Student: A lone tryptophan stands out in this site on a Myb-like domain-containing protein from Entamoeba. The binder is an antibody Fv.

The target sequence is: MSAFTKWTTSELLVLFEAIQYCQRTNQDDWEYVSDLVKRTMSETGMTMNEKYNKYGCASQYNEFEIQYRELATDKSIVDFAVNFLREKRVAELEKEIREREAHINELKSHLA

The starting binder is: VH: QVQLQESGPGLVKPSETLSLTCTVSGFSHTKFTDHWVRQAPGKGLEWLGVISYNGKSTYNTPFTSRLTISVDTSKNQFSLKLSSVTAADTAVYYCARTDEDDREHWGQGTLVTVSS VL: EIVLTQSPDFQSVTPKEKVTITCRASQSKSILIHWYQQKPDQSPKLLIKHDSELDSGIPSRFSGSGSGTDFTLTINSLEAEDAATYYCQQAVGYPLTFGQGTKLEIK

The predicted pose of the binder on its target:
């Protein structure tokens, strides 16, 4: 059946971009997807985790599909996911930037 | 320990709805997927569908029009309704749960016979 | 839908001998499988998950191997209690599917 290991928005985005890339290059295979995810995590300095194996990748795809199949409508679930997760990640980063700016301004007010 | 038990009528008339409940007892995680699998007499295993703890489901292709799987997390139960049954739906029906520890639990199965 | 074809459908085997059962996918893309054992009048029992990982409490005489679309369940030194039907199941995508089963009996 399937396992529940939580993936962050960043991790899911890496996954679905890897799936999309592998589909477009005729390497649509969980072995290649997993290899690409692991390489990307290593290159971006994220902690390597066994959840990035082909089972973990396939399980996360299945969780996303069951969750969002109806919202994806006429689009492929992969194309929908990449767009959806990019927007979600941008929103997360914007929130983090606003919070950091507020913290910096608070520190500046104490120096004055 | 986690235990699953199927319950429901063992005999269903043709064209009616087959309805089963799986009750989960013992310790259970809050994140899980719940599955129904059936086996016609003398035949192999057939996966029917899944529902996750958040209520999202998907069904095997032949069943999309007549199968409904639901979950009630407050009662730790999940159910199967299969409409418009025929003799071809006679089978042992199994419920199963996969939890967040990657542990898999099966009920003992219940025979449902579709007959007049 | 991913169709899994097991081989053989049936095998009669002498105790203590090695048994191999194969599972092959209908697609060219790699899959990930589990192996189940089912004894008469019992529910299926998970033996091997994630291609080759023994489930808790499963005897070490059972092993899984293979990759891509071709997988093998091996029973080293068959015991009488291993008489059962064995199923592979793919776990890479919905709908989940089972192989047609391989029945083992003891000579």
């Amino acid at each position: 059946m399937s396992a529940f290991t939580k993936w962050t928005t960043s991790e899911l985005l890496v996954l679905f971009e890897a799936i999309q890339y592998c589909q477009r290059t005729n390497q649509d295979d969980w072995e290649y997807v997993s290899d690409l995810v692991k390489r990307t995590m290593s290159e971006t300095g994220m902690t390597m985790n066994e959840k990035y194996n082909k089972y973990g990748c396939a399980s996360q795809y299945n969780e996303f599909e069951i969750q969002y199949r109806e919202l994806a409508t006429d689009k492929s679930i992969v194309d929908f996911a990449v767009n959806f997760l990019r927007e979600k990640r941008v929103a997360e980063l914007e929130k983090e930037i606003r919070e950091r700016e507020a913290h910096i301004n608070e520190l500046k007010s104490h120096l004055a | 320990q986690v235990q699953l038990q199927e319950s429901g009528p063992g005999l269903v008339k043709p064209s009616e709805t087959l309805s089963l409940t799986c009750t989960v007892s013992g310790f259970s995680h809050t994140k899980f997927t719940d599955h129904w699998v059936r086996q016609a007499p003398g035949k192999g295993l057939e996966w029917l569908g899944v529902i996750s703890y958040n209520g999202k489901s998907t069904y095997n292709t032949p069943f999309t029009s007549r199968l409904t799987i639901s979950v009630d997390t407050s009662k730790n139960q999940f159910s199967l309704k299969l409409s418009s049954v025929t003799a071809a739906d006679t089978a042992v029906y199994y419920c199963a749960r996969t939890d967040e520890d990657d542990r898999e639990h099966w009920g003992q199965g219940t025979l449902v016979t579709v007959s007049s | 839908e991913i169709v899994l074809t097991q081989s053989p459908d049936f095998q009669s085997v002498t105790p203590k001998e090695k048994v191999t059962i194969t599972c092959r996918a209908s697609q060219s893309k790699s899959i990930l499988i589990h192996w189940y054992q089912q004894k008469p009048d019992q529910s299926p029992k998970l033996l091997i998950k994630h291609d080759s990982e023994l489930d808790s409490g499963i005897p070490s005489r059972f092993s899984g191997s293979g990759s891509g679309t071709d997988f093998t369940l091996t029973i080293n030194s068959l015991e009488a209690e291993d008489a059962a039907t064995y199923y592979c199941q793919q776990a890479v995508g919905y709908p989940l599917t089972f192989g047609q089963g391989t029945k083992l009996e003891i000579k």

Tutor: The structures and outcomes we discuss are a model's predictions, plausible but unverified by measurement. Numbering runs sequentially along each chain, with binder residues marked VH or VL and target residues unprefixed. Each trial is compared with the baseline, the best design so far.

Student: How would you describe the impact of VH K31→E on binding?

Tutor: Positive, most likely, and it becomes the baseline. Both side chains rest against F4 from CDR-H1, while VH S52 gains a hydrogen bond to Q67. Glutamate may suit the nearby positive K6 better than lysine does, though no salt bridge appears.

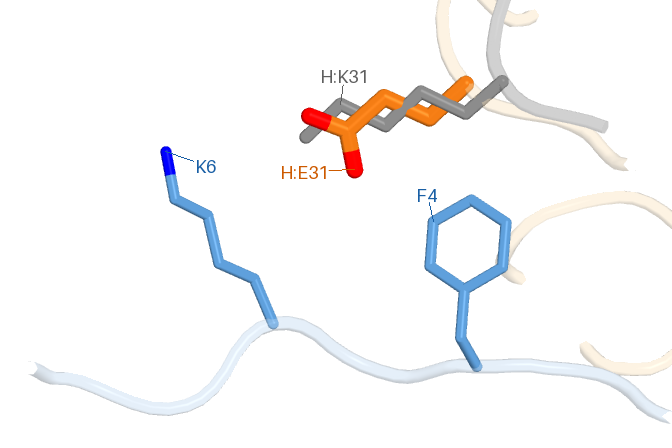
VH K31→E is shown beside F4 and K6, with the old side chain gray, the new one orange and target residues blue. Throughout, dashed lines are the polar contacts of just the one model drawn; the text follows the consensus of the predictions, so the two can differ.

Student: How does VL Y94→F compare with the baseline in affinity?

Tutor: It is predicted to outperform it, and is kept. Without its hydroxyl, this CDR-L3 ring touches E65 as well as N62 and I66. The pose shifts: VH V50 meets I66 as VH T58 leaves it, the VL A91 backbone hydrogen-bonds to N62, and some contact with M1 and A3 goes. The gain may reflect better seating on this helix.

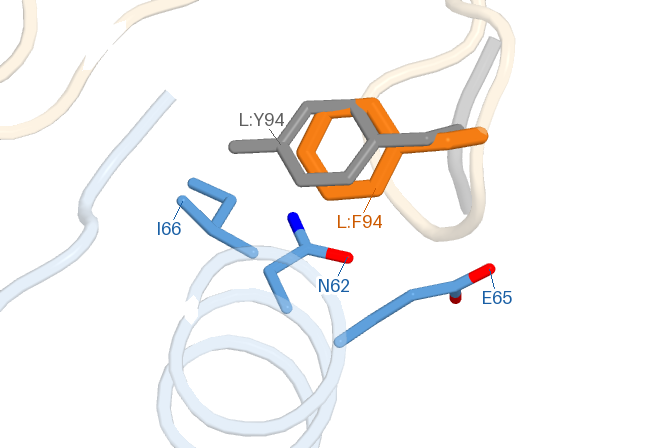
VL Y94→F is shown with N62, E65 and I66, the old binder laid onto the new pose.

Student: What happens when the binder carries VH N54→S, VL L32→D and VL D51→M?

Tutor: Binding probably deteriorates sharply, and no reliable pose emerges. In the baseline, VH N54 hydrogen-bonds to Q67, VL L32 lies against W30, K54 and Y55, and VL D51 forms a salt bridge with K54. Putting charge against aromatic rings or removing a polar partner could each hurt, but the trial cannot separate them.

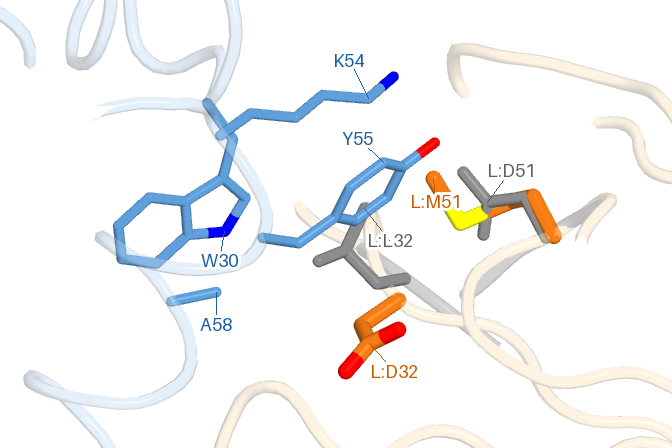
VL L32→D and VL D51→M are laid onto the earlier pose beside W30, K54, Y55 and A58.

Student: Classify VH E100→L as affinity-enhancing, affinity-reducing or neutral.

Tutor: Strongly affinity-reducing, by prediction. Leucine keeps this CDR-H3 position against F4. Elsewhere, the VL G93 backbone loses its hydrogen bond to N62, VL K29 gains a salt bridge with D28, and VL S30 trades packing for a hydrogen bond at D29. These changes do not clearly explain so large a drop.

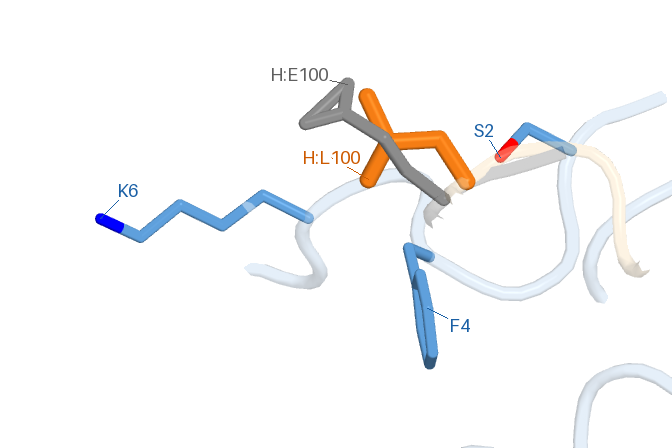
VH E100→L is shown with S2, F4 and K6.

Student: Is VH T33→E favourable or unfavourable for binding?

Tutor: Unfavourable, in the model. The CDR-H1 threonine only grazes F4 and I66. Glutamate reaches F4 but brings its negative charge close to E63, so repulsion is a plausible cause. VL V92 also loses A58, and VL G93 its bond to N62.

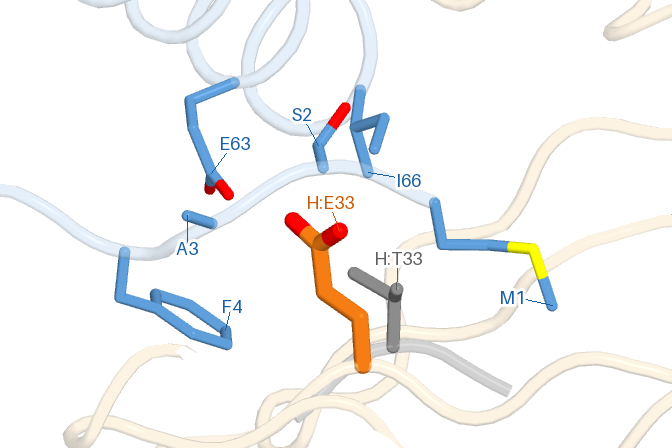
VH T33→E is shown with target residues including F4, E63 and I66.

Student: What impact does VL S30→N have?

Tutor: Negligible, most likely, so the baseline stays. In CDR-L1, serine touches D29 and hydrogen-bonds to the W30 backbone. Asparagine lies against D28 and W30 and bonds to the D29 backbone, while its own backbone bonds to D28 and W30. The richer network brings no clear gain, perhaps because polar groups must shed water to form it.

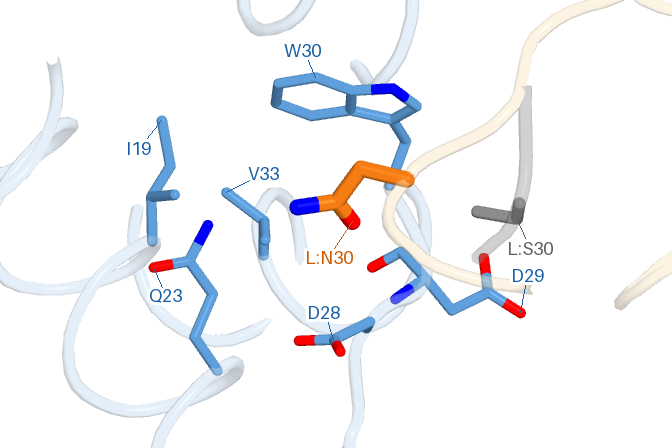
VL S30→N is shown with target residues including D28, D29 and W30.

Student: How does VH E100→V compare with the baseline?

Tutor: Its predicted affinity matches closely, and the swap is not kept. Valine gives up F4 and only brushes M1 and A3, while VL K29 gains the salt bridge with D28. Neither the glutamate's charge nor its contact with F4 seems essential.

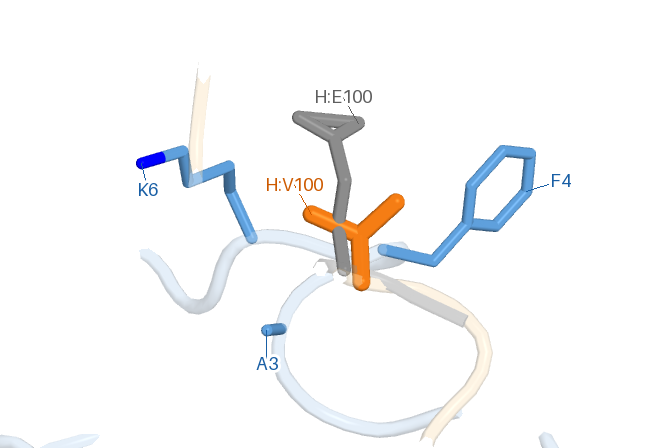
VH E100→V is shown with A3, F4 and K6.

Student: What happens to binding with VH T98→E?

Tutor: It probably deteriorates. This CDR-H3 threonine just reaches F4, whereas glutamate finds no lasting partner. VH E100 also loses F4, and VL V92 loses W30. A longer, charged side chain may disturb the loop and its neighbours.

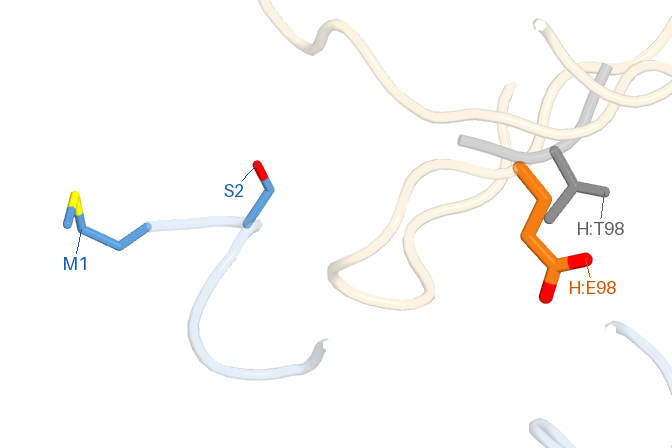
VH T98→E is shown with M1 and S2.

Student: How would you classify VL F94→I?

Tutor: As strongly affinity-reducing, in the model. Phenylalanine spans N62, E65 and I66, but isoleucine reaches only N62, and VL G93 loses its backbone bond there. New VH contacts with M1 do not compensate. Both side chains are hydrophobic, so the ring's reach and flat shape probably matter.

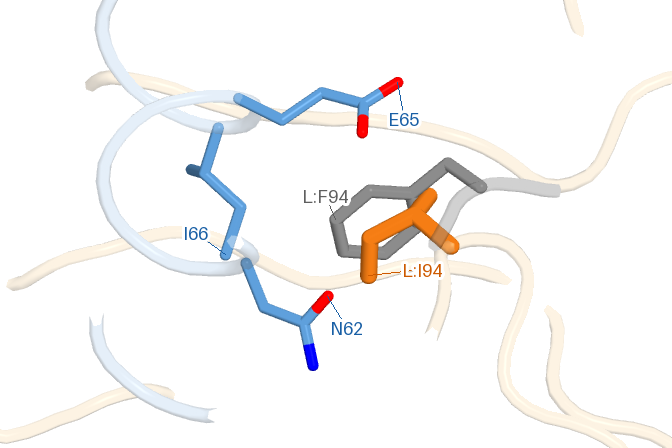
VL F94→I is shown with N62, E65 and I66.

Student: State whether VH E100→Q is favourable or unfavourable.

Tutor: Neither; it looks neutral in the prediction, and glutamate stays. Glutamine has a similar shape and still rests on F4, again suggesting that the charge is dispensable. The salt bridge from VL K29 to D28 appears too, but it accompanies both neutral and poorer variants, so it says little.

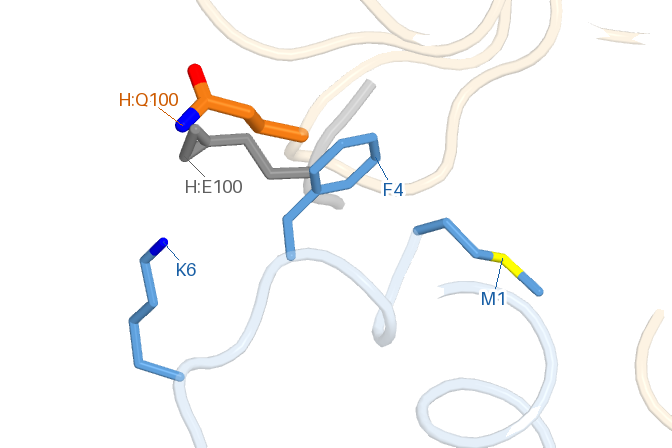
VH E100→Q is shown with M1, F4 and K6.

Student: What is the combined impact of VH N54→G, VL G93→P and VL F94→N?

Tutor: Very negative, most likely, and the model cannot place the binder with confidence. The swaps remove the amide that bonds to Q67 and the ring lying across N62, E65 and I66. Proline also constrains the backbone and lacks its hydrogen-bond donor, just where glycine bonds to N62. Any of these could contribute.

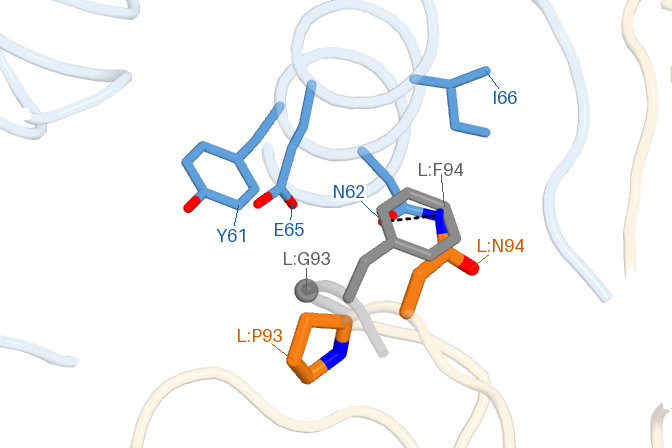
VL F94→N and VL G93→P are shown with Y61, N62, E65 and I66.

Student: How does VH S52→Y compare in affinity?

Tutor: It is expected to fall short of the baseline. The small CDR-H2 serine hydrogen-bonds to Q67, whereas tyrosine leans on E63 and I66. The pose shifts, parting VH N54 from Q67 and VH V50 from I66. Despite new contacts with M1, the bulky ring seems to displace a better arrangement.

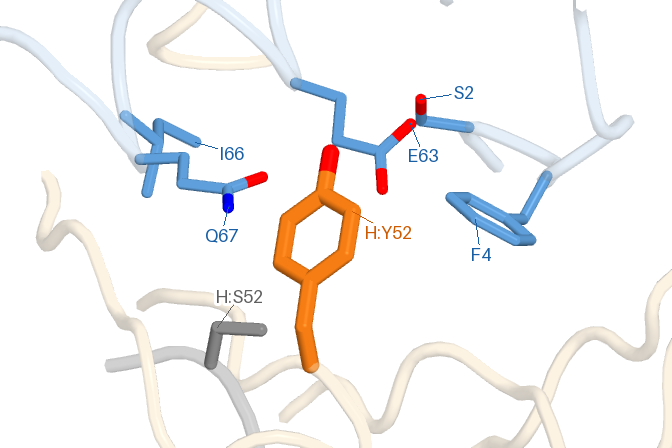
VH S52→Y is shown with target residues including E63, I66 and Q67.

Student: What happens when the binder carries VH E31→V?

Tutor: Binding probably deteriorates greatly. Valine still touches F4, but VH E100 loses F4 and VL V92 loses W30. Since lysine, glutamate and valine all reach F4 from here, that contact cannot explain the preference. A negative charge near K6 might.

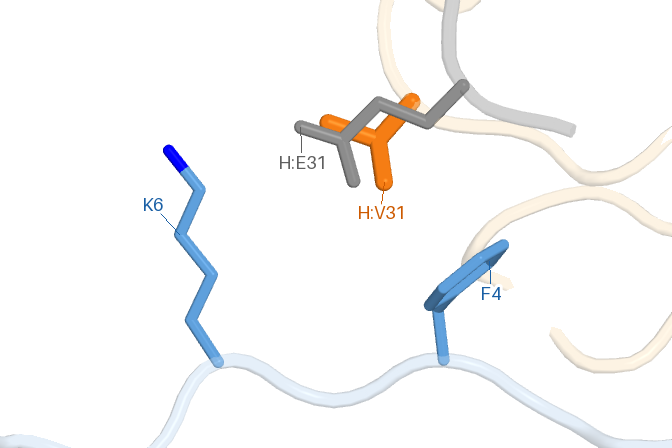
VH E31→V is shown with F4 and K6.

Student: Is VH V50→S affinity-enhancing, affinity-reducing or neutral?

Tutor: Severely affinity-reducing, by prediction, with no dependable pose. In the baseline, this CDR-H2 valine sits against I66. Serine is smaller and polar, so it presumably makes a poor partner for that hydrophobic side chain.

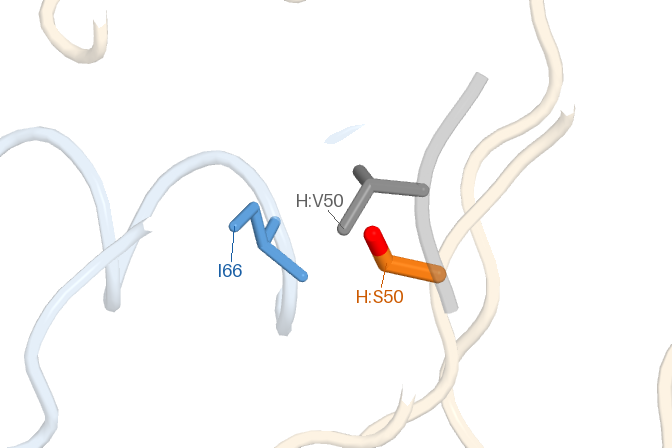
VH V50→S is shown with I66.

Student: Is VH S52→D favourable or unfavourable?

Tutor: Highly unfavourable, the model suggests, and the binder's placement becomes uncertain. Serine's hydroxyl can donate or accept a hydrogen bond at Q67, while aspartate's charged group only accepts and is costly to bury. Taken with tyrosine, this suggests a need for something small and uncharged.

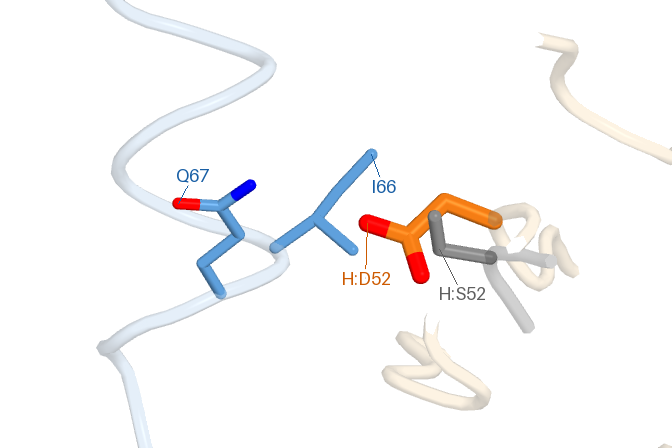
VH S52→D is shown with I66 and Q67.

Student: How would you describe the impact of VH H29→F, VH T58→V and VL S30→N together?

Tutor: Positive, most likely, and all three enter the baseline. VH position 29 has no stable target contact before or after. VH V58, with a methyl in place of a hydroxyl, settles against R69, which threonine only skims. VL N30 again forms its network with D28, D29 and W30, and VL V92 gains packing against N62. The VL swap looks neutral alone, so at least one VH swap probably contributes, but we cannot say which.

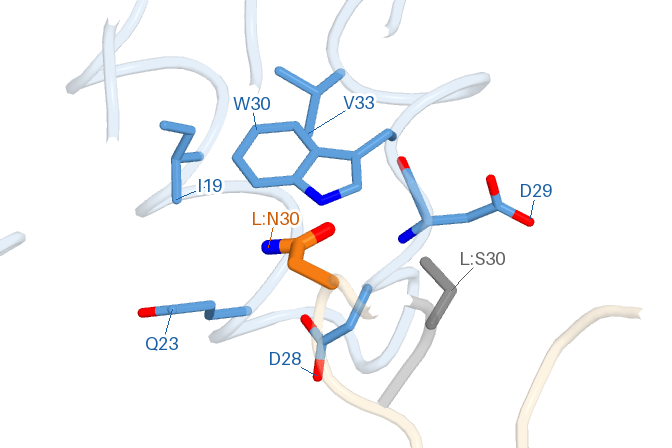
VL S30→N is shown with target residues including D28, D29 and W30.

Student: How does VL E53→S compare with that baseline?

Tutor: It matches it closely in predicted affinity, and is not kept. Either residue only brushes Y55 from CDR-L2. VL N30 gains a hydrogen bond to the W30 backbone, without evident benefit.

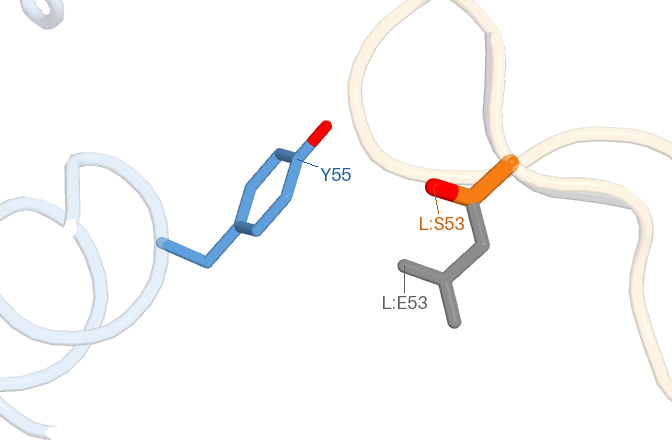
VL E53→S is shown with Y55.

Student: What happens to binding with VL E53→F?

Tutor: It probably stays level, so glutamate remains. The faint contact with Y55 goes, and the ring finds no steady partner. VL N30 gains the same backbone bond, while VL V92 slips off N62. This position seems too peripheral to matter much.

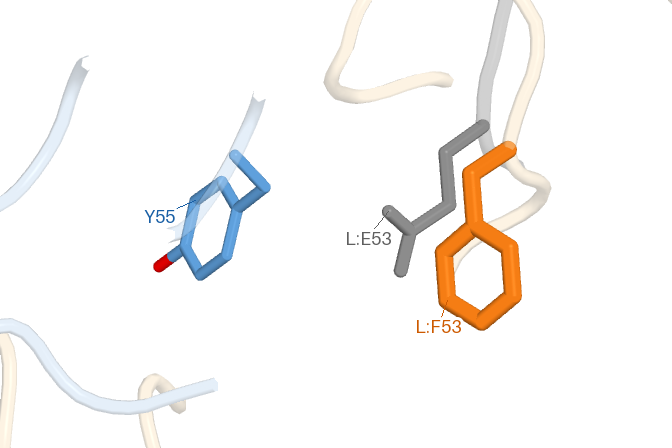
VL E53→F is shown with Y55.

Student: Which design is best overall?

Tutor: The one carrying VH H29→F, VH K31→E, VH T58→V, VL S30→N and VL Y94→F. It is predicted to bind far better than the start, with a confidently modelled interface.

Its sequence is: VH: QVQLQESGPGLVKPSETLSLTCTVSGFSFTEFTDHWVRQAPGKGLEWLGVISYNGKSVYNTPFTSRLTISVDTSKNQFSLKLSSVTAADTAVYYCARTDEDDREHWGQGTLVTVSS VL: EIVLTQSPDFQSVTPKEKVTITCRASQSKNILIHWYQQKPDQSPKLLIKHDSELDSGIPSRFSGSGSGTDFTLTINSLEAEDAATYYCQQAVGFPLTFGQGTKLEIK

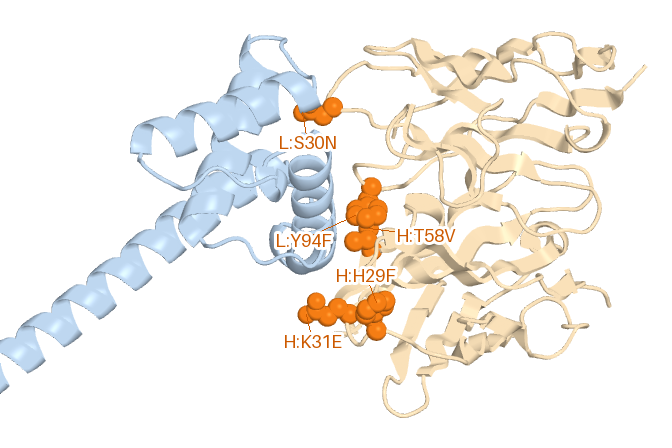
The whole final complex is shown with the target pale blue, the binder pale orange and side chains that differ from the start as orange spheres.

Student: What does this target want from a binder?

Tutor: The predictions favour a close fit along the helix from N62 to R69. That means a phenylalanine ring at VL 94, a hydrophobic valine at VH 50 against I66, and a small, neutral serine at VH 52 bonding to Q67. VH N54, VH V58 and the backbones of VL A91 and VL G93 support this face, though their separate contributions are untested. Beside F4, glutamate is favoured at VH 31 over lysine or valine.

Around W30, the best design places the nonpolar VL L32 and VL V92, with VL N30 bonding along the neighbouring backbone and VL D51 pairing with K54. The evidence for each of these is less direct.

The predictions argue against acids at VH 33, VH 52 and VH 98, a bulky ring at VH 52, serine at VH 50 and isoleucine at VL 94. VL 53 tolerates quite different side chains, while VH 100 accepts glutamine or valine but not leucine.